Side-chain substitutions in a nanobody against a DUF1841 family protein

The target is a DUF1841 family protein from Nitrospinota: MDFDKESQQRILRVAADKNEGRPTEELDERIARVLELHPEFDSIWEEGDMASIPREINGMIVNPFVHTVLHVIIDRQLQVGDPDYIAAAHTRLTEQGMDSHEALHAIIAIYANLHFAGTRKSTQFDSLDYETQVNSLAYKTE

The binder starts as this nanobody: DVQLQASGGGSVQAGGSLRLSCVASQNINIFLGLGWYRQVPGSQRERVALIDFKNTFYAGSVEGRFTISRDNAKNSIYLQMNNLKPEDSAVYYCRAGWRLSYWGQGTQVTVSS

Here is the predicted structure of the unmutated complex.
Amino acid sequence: MDFDKESQQRILRVAADKNEGRPTEELDERIARVLELHPEFDSIWEEGDMASIPREINGMIVNPFVHTVLHVIIDRQLQVGDPDYIAAAHTRLTEQGMDSHEALHAIIAIYANLHFAGTRKSTQFDSLDYETQVNSLAYKTE
Amino acid sequence: DVQLQASGGGSVQAGGSLRLSCVASQNINIFLGLGWYRQVPGSQRERVALIDFKNTFYAGSVEGRFTISRDNAKNSIYLQMNNLKPEDSAVYYCRAGWRLSYWGQGTQVTVSS
Repeated sequence: MDFDKESQQRILRVAADKNEGRPTEELDERIARVLELHPEFDSIWEEGDMASIPREINGMIVNPFVHTVLHVIIDRQLQVGDPDYIAAAHTRLTEQGMDSHEALHAIIAIYANLHFAGTRKSTQFDSLDYETQVNSLAYKTE
Repeated sequence: DVQLQASGGGSVQAGGSLRLSCVASQNINIFLGLGWYRQVPGSQRERVALIDFKNTFYAGSVEGRFTISRDNAKNSIYLQMNNLKPEDSAVYYCRAGWRLSYWGQGTQVTVSS
């Protein structure tokens, strides 16, 4: 899934159809699961194209589409097990006591930083740095 | 458990500068969002500056004077405050996290006329 207008329209359709039963396509089912992680976005999806405008939610500035796409990317990596270190990191963090949703956000933060830094400098996604940073994730209980 | 420790506050004359630091007990690369807030007694905490993977955001009253930054190697976030005004006097707090908010202990900034 990408950060383009087609992806935005697909998310809007899935959000609009959430009460019409489960989606049949794998990507749409994944979007629906991801949307359930952030019920605070539910009313925003009713705004259509305006949902892509950054806004303050719970004291943070967030672009709901960008955030949702990032969740979809990580959810797929977990489900497929590719890269295999993503599922390992999520399991490790949760076993260390981190909330499961917060552990997704930790992985998202690494992915997003690498993706958008690479776009700004016209460089490819650095898969070795992704692995290195994800493997360094730890949650200390003190 | 996430602990944040803010420092660098103090007293300064109007027009002066201060640099606030916040050190996390966890690697800051686990946090999707990081920020600085401030509070005057009797008021709600107000957002001063936020940084995420893509953007920085500033309150209008501090834009052009304050700069948020991060240093993952030092496990720290910073707030450089220039051209300070008496209305910037407050307790400053760092915040980490998105869905769950983790707050540091505050550091007092006092700007005298």

The site combines target helices, bearing residues such as Glu102, His105, Ala109 and Asn113, with a strand-and-loop stretch from Glu56 to Val62. Numbering runs sequentially along each chain, without an antibody scheme. All structures and outcomes here are computed, and none is measured. Each trial alters the parent sequence, meaning the best binder so far.

What does Gln26Arg do in CDR1? Gln26 rests against target Tyr139 and Lys140 and hydrogen-bonds to the Lys140 backbone. The variant ranks about level with the parent sequence, which is retained. Arginine bonds to the backbone of target Ala138 instead, and binder Asn27 and Asn29 pick up contacts, so gains and losses may cancel.

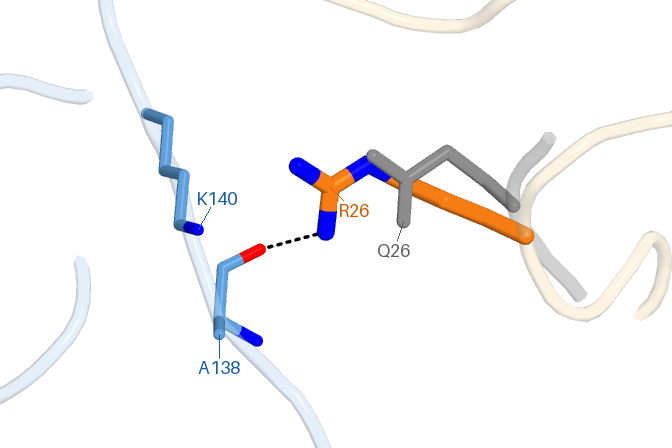
Gln26Arg near target Ala138 and Lys140, with the old side chain gray, the new one orange and target residues blue. In every panel, a dashed line is a polar contact in that particular model; only those that persist from model to model count as bonds in the text.

How does Ile30Lys fare? Ile30, in CDR1, lies against target Ala106 and Leu137. The variant ranks lower and is set aside. It has no reliably modelled pose, but a charged side chain plausibly suits these nonpolar neighbors poorly.

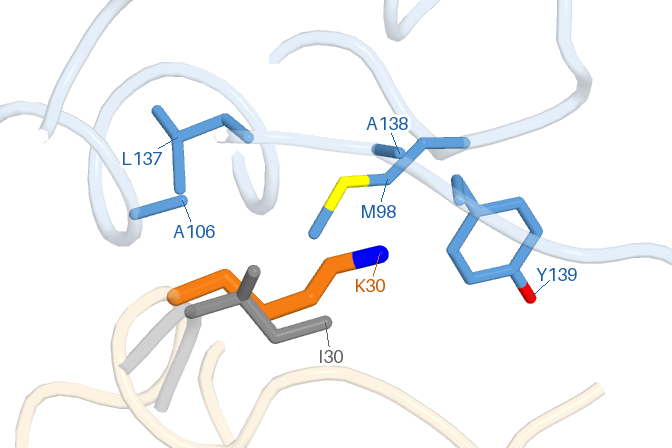
Ile30Lys laid onto the earlier pose, near target Ala106, Leu137 and Tyr139.

What about Phe53Leu in CDR2? The phenylalanine contacts target Val66, Leu70, Ala112, Asn113 and Phe116. This substitution comes out far ahead in the prediction and enters the parent sequence. Leucine sits against target Ile110 and Asn113, while binder Asn27, Ile30 and Arg47 gain contacts and Leu50, Lys54 and Arg95 lose some. The benefit may lie in this wider rearrangement more than in leucine itself.

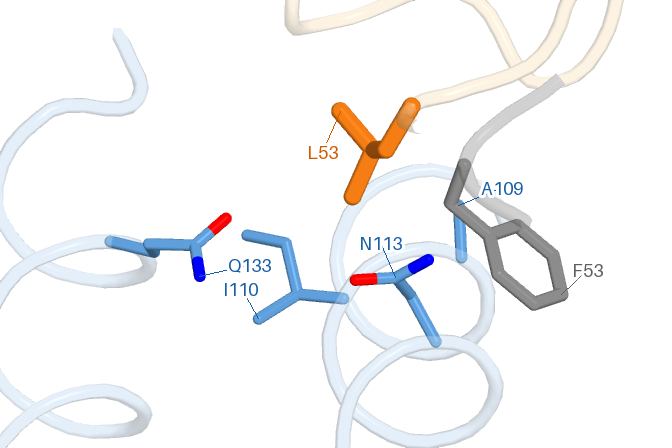
Phe53Leu in the new pose, near target Ala109, Ile110 and Asn113.

What happens when CDR3 takes Arg99Phe and Leu100Ile together? Arg99 forms salt bridges with target Asp99 and Glu102 and a hydrogen bond with His101, and binder Leu100 touches the same two acids. The pair ranks far lower and is dropped. Its pose is uncertain. Losing a positive charge beside acidic residues is a likely cost, though the two substitutions cannot be separated.

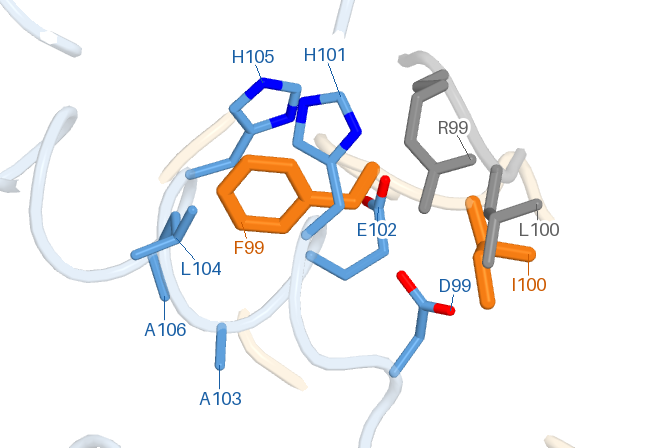
Arg99Phe and Leu100Ile laid onto the earlier pose, near target Asp99, His101 and Glu102.

What follows from Trp98Thr? This CDR3 tryptophan nestles among target His38, Phe41, Ile57, Asn58, Met60, Val62, His67 and His105, and hydrogen-bonds to the Ile57 backbone. The variant is expected to be a much weaker binder, so tryptophan stays. The nanobody adopts a different pose, with threonine only grazing target Gly59 and Met60. It is probably too small to fill the pocket.

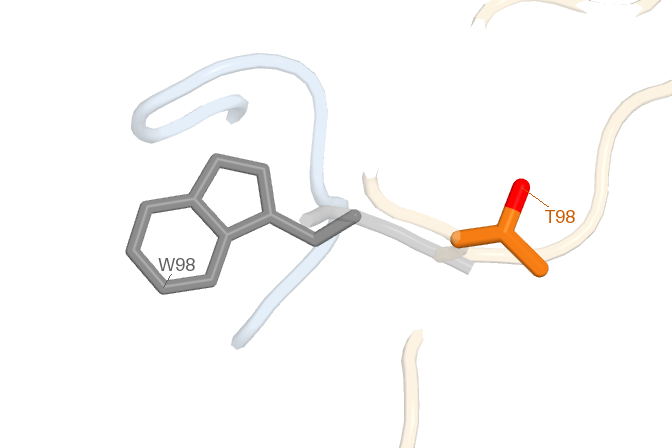
Trp98Thr, with the old binder laid onto the new pose.

How does Lys54Leu compare? In the parent sequence, this CDR2 lysine just brushes target Asn113. The variant ranks higher and is carried forward. Leucine makes the same faint contact, so the contacts do not explain the gain.

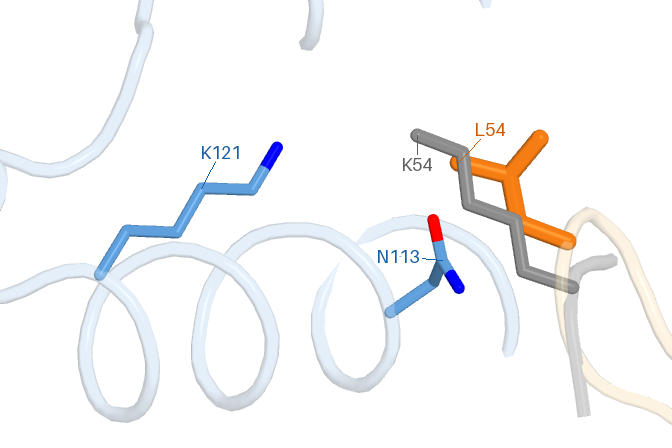
Lys54Leu near target Asn113 and Lys121.

What comes of pairing Leu34Met with Leu53Phe? Leu34, in CDR1, hardly reaches target Met60, while binder Leu53 contacts target Ile110 and Asn113. The pair comes out ahead in the prediction and becomes the parent sequence. Methionine remains at the margin of Met60. In a shifted pose, the restored Phe53 meets target Val66, Ala112, Asn113 and Phe116, and its backbone bonds to Arg120. Binder Gln26 loses its contacts, but Asn27 and Asn29 gain hydrogen bonds. Neither substitution can be credited alone, and the preference at position 53 may depend on its surroundings, which now include binder Leu54.

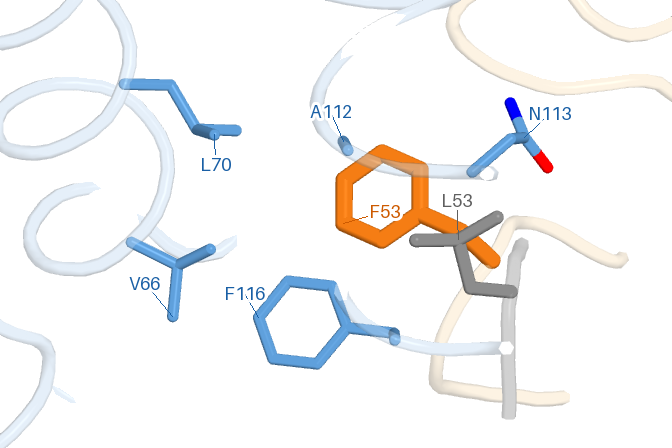
Leu53Phe in the new pose, near target Val66, Ala112, Asn113 and Phe116.

Where does Arg99Thr land? Arg99 now hydrogen-bonds to target His101 and forms a salt bridge with Glu102. The prediction puts the variant far behind, and arginine is kept. Threonine still touches and hydrogen-bonds to Glu102, but the salt bridge and the His101 contacts vanish. This suggests that both charge and reach matter here.

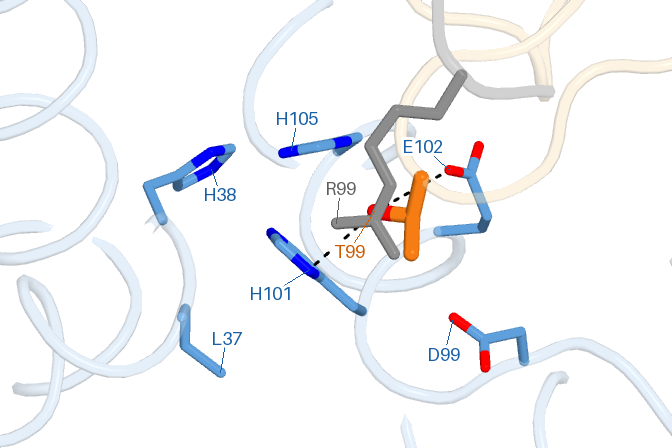
Arg99Thr near target Asp99, His101 and Glu102.

What do Ile30Ser and Leu100Gly do jointly? Ile30 leans on target Ile110 and Leu137, and binder Leu100 on target Glu102. Together they rank far lower and are discarded. Serine only skims target Ala109, and glycine holds no lasting contact. The pose shifts, adding contacts at binder Tyr37 and Leu50 but breaking CDR1 hydrogen bonds. Lost nonpolar bulk at either position could be responsible.

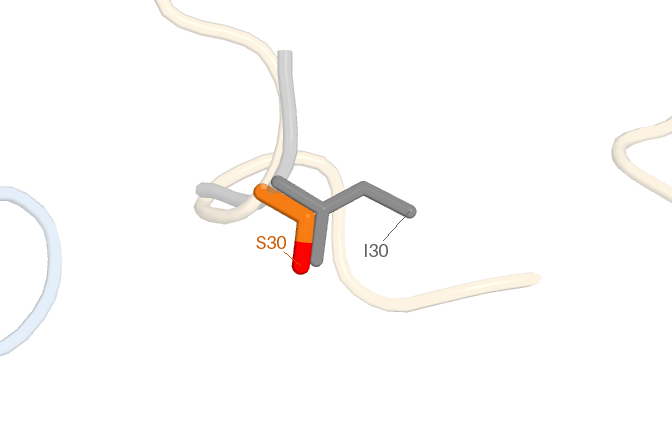
Ile30Ser, with the old binder laid onto the new pose.

What is the effect of Asn29Tyr? The backbone of this CDR1 asparagine bonds to target Ile110 and Asn113, and its side chain to Gln133. Much weaker binding is predicted, leaving the parent sequence unchanged. Tyrosine finds no stable partner, and as the pose moves, binder Asn27 and Ile30 lose contacts too. The bulky ring probably cannot fit where asparagine holds the loop against the helices.

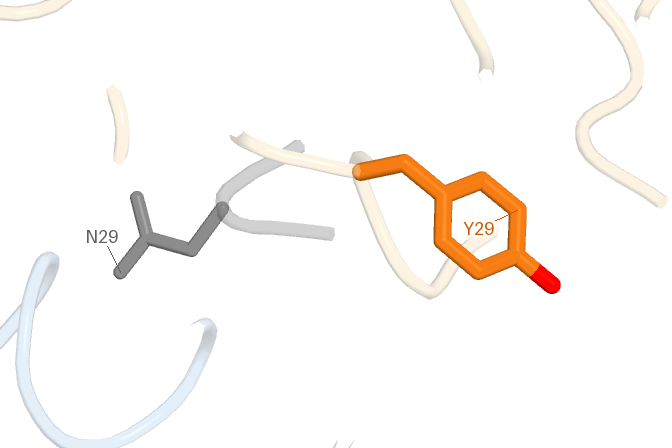
Asn29Tyr, with the old binder laid onto the new pose.

How does the design respond to Leu32Tyr? Leu32, in CDR1, sits against target His105 and Ala109. The variant comes out behind in the prediction and is not kept. Tyrosine lies on target Met60 and Val62 in a different pose, perhaps because the original space is too tight for it.

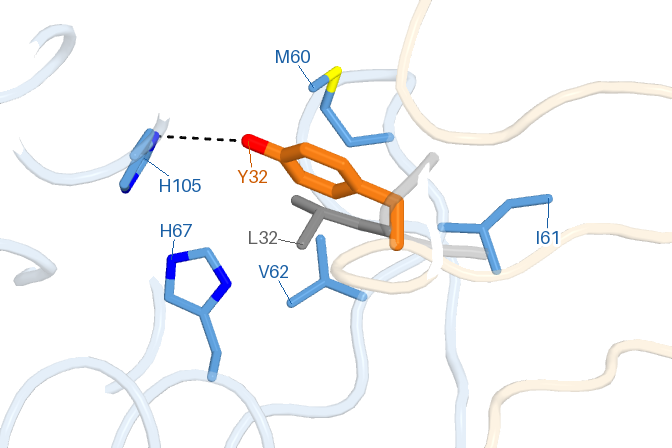
Leu32Tyr in the new pose, near target Met60, Val62 and His105.

And Leu32Ile combined with Leu100Phe? The first leucine contacts target His105 and Ala109, the second Glu102. This trial ranks far lower, and both leucines remain. Isoleucine keeps target His105 but trades Ala109 for Met60, while phenylalanine touches target Asp99 and Glu102. Binder Asn27 and Asn29 lose their earlier hydrogen bonds, although CDR1 forms others. Isoleucine's branching near the backbone might disturb that loop, but the phenylalanine could also be responsible.

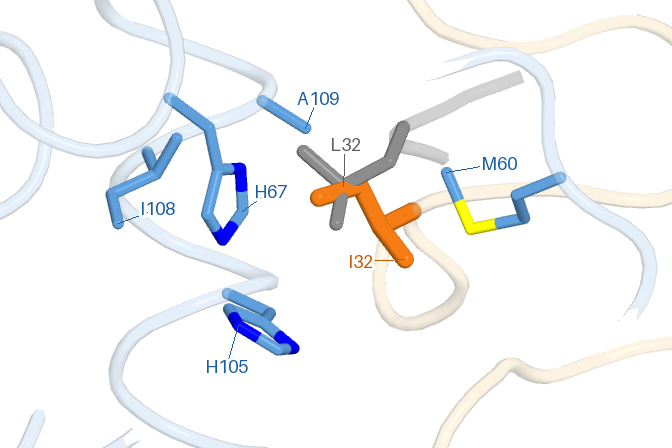
Leu32Ile near target Met60, His105 and Ala109.

What does Leu32Lys bring? It puts a charge where leucine meets target His105 and Ala109. The result is expected to be a far weaker binder and is passed over. Lysine makes only glancing contact with target Ile61, Val62 and His67. Binder Arg99 gains a salt bridge to target Asp99, but binder Asn27 and Asn29 lose hydrogen bonds. The variants at position 32 suggest that both leucine's shape and its nonpolar character count.

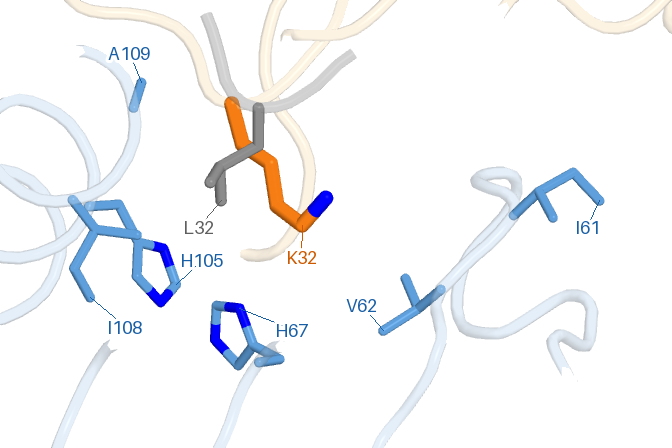
Leu32Lys near target Ile61, Val62, His67 and His105.

How does Trp98Phe turn out? Tryptophan occupies the target pocket that includes His38, Val62 and His105, bonding to the Ile57 backbone. The variant falls far behind in the prediction and is not adopted. Phenylalanine keeps most of the pocket contacts but loses His105 and that bond, and the shifted pose costs CDR1 hydrogen bonds. Tryptophan's larger ring system and its NH donor probably both contribute.

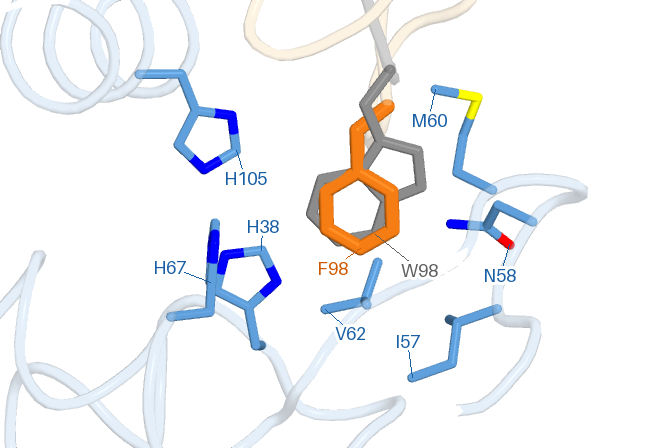
Trp98Phe near target His38, Ile57, Val62 and His105.

What happens with Phe31Tyr and Gly33Leu in CDR1? Phe31 lightly touches target Ala109 and Asn113, and binder Gly33 scarcely meets target Met60. The pair ranks far lower, so the parent sequence stands. Tyrosine just reaches Ala109, while leucine presses on target Ile61 and Val62. The pose shifts, and binder Asn27, Asn29 and Ile30 lose contacts. Added bulk at position 33 may displace the loop, though neither substitution is tested alone.

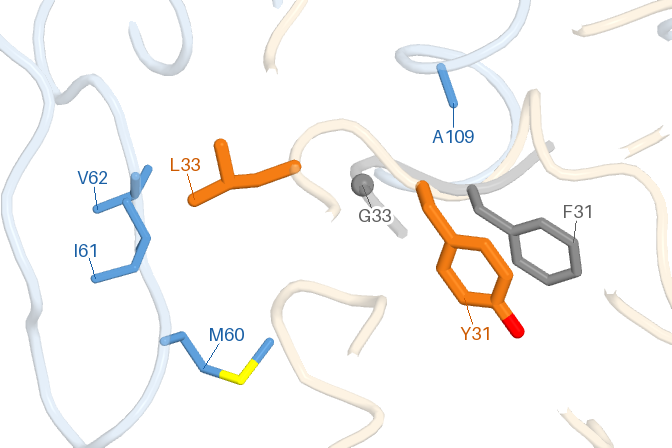
Phe31Tyr and Gly33Leu near target Met60, Ile61, Val62 and Ala109.

The best design overall carries Leu34Met and Lys54Leu, with position 53 back at phenylalanine. It ranks far higher than the start, and its interface is predicted with confidence. Its sequence is: DVQLQASGGGSVQAGGSLRLSCVASQNINIFLGMGWYRQVPGSQRERVALIDFLNTFYAGSVEGRFTISRDNAKNSIYLQMNNLKPEDSAVYYCRAGWRLSYWGQGTQVTVSS

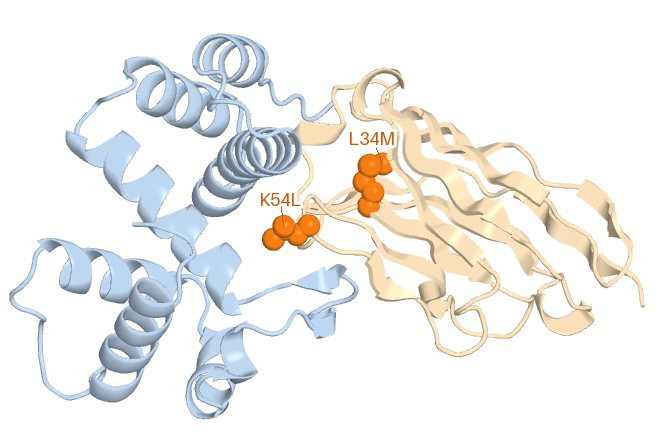
The final complex, with the target pale blue, the binder pale orange, and the Leu34Met and Lys54Leu side chains as orange spheres.

What, then, does this target want from a binder? In CDR3, the predictions favor tryptophan at 98 to fill the pocket and bond to the target backbone, and arginine at 99 to reach target His101 and Glu102. Leucine stays at 100, although its replacements appear only in pairs. In CDR1, they favor a small hydrogen-bonding asparagine at 29, a nonpolar isoleucine at 30 and leucine at 32, all against the target helices. In CDR2, they favor the hydrophobic pair Phe53 and Leu54, which both rest on target Val66 and Phe116 in the final model, though leucine also serves at 53 in an earlier setting. The separate contribution of binder Met34 is unknown.

The predictions argue against shrinking Trp98, removing the charge at 99, placing lysine at 30 or 32, and putting tyrosine at 29 or 32. New contacts elsewhere do not appear to make up for losing the hydrogen bonds of binder Asn27 and Asn29.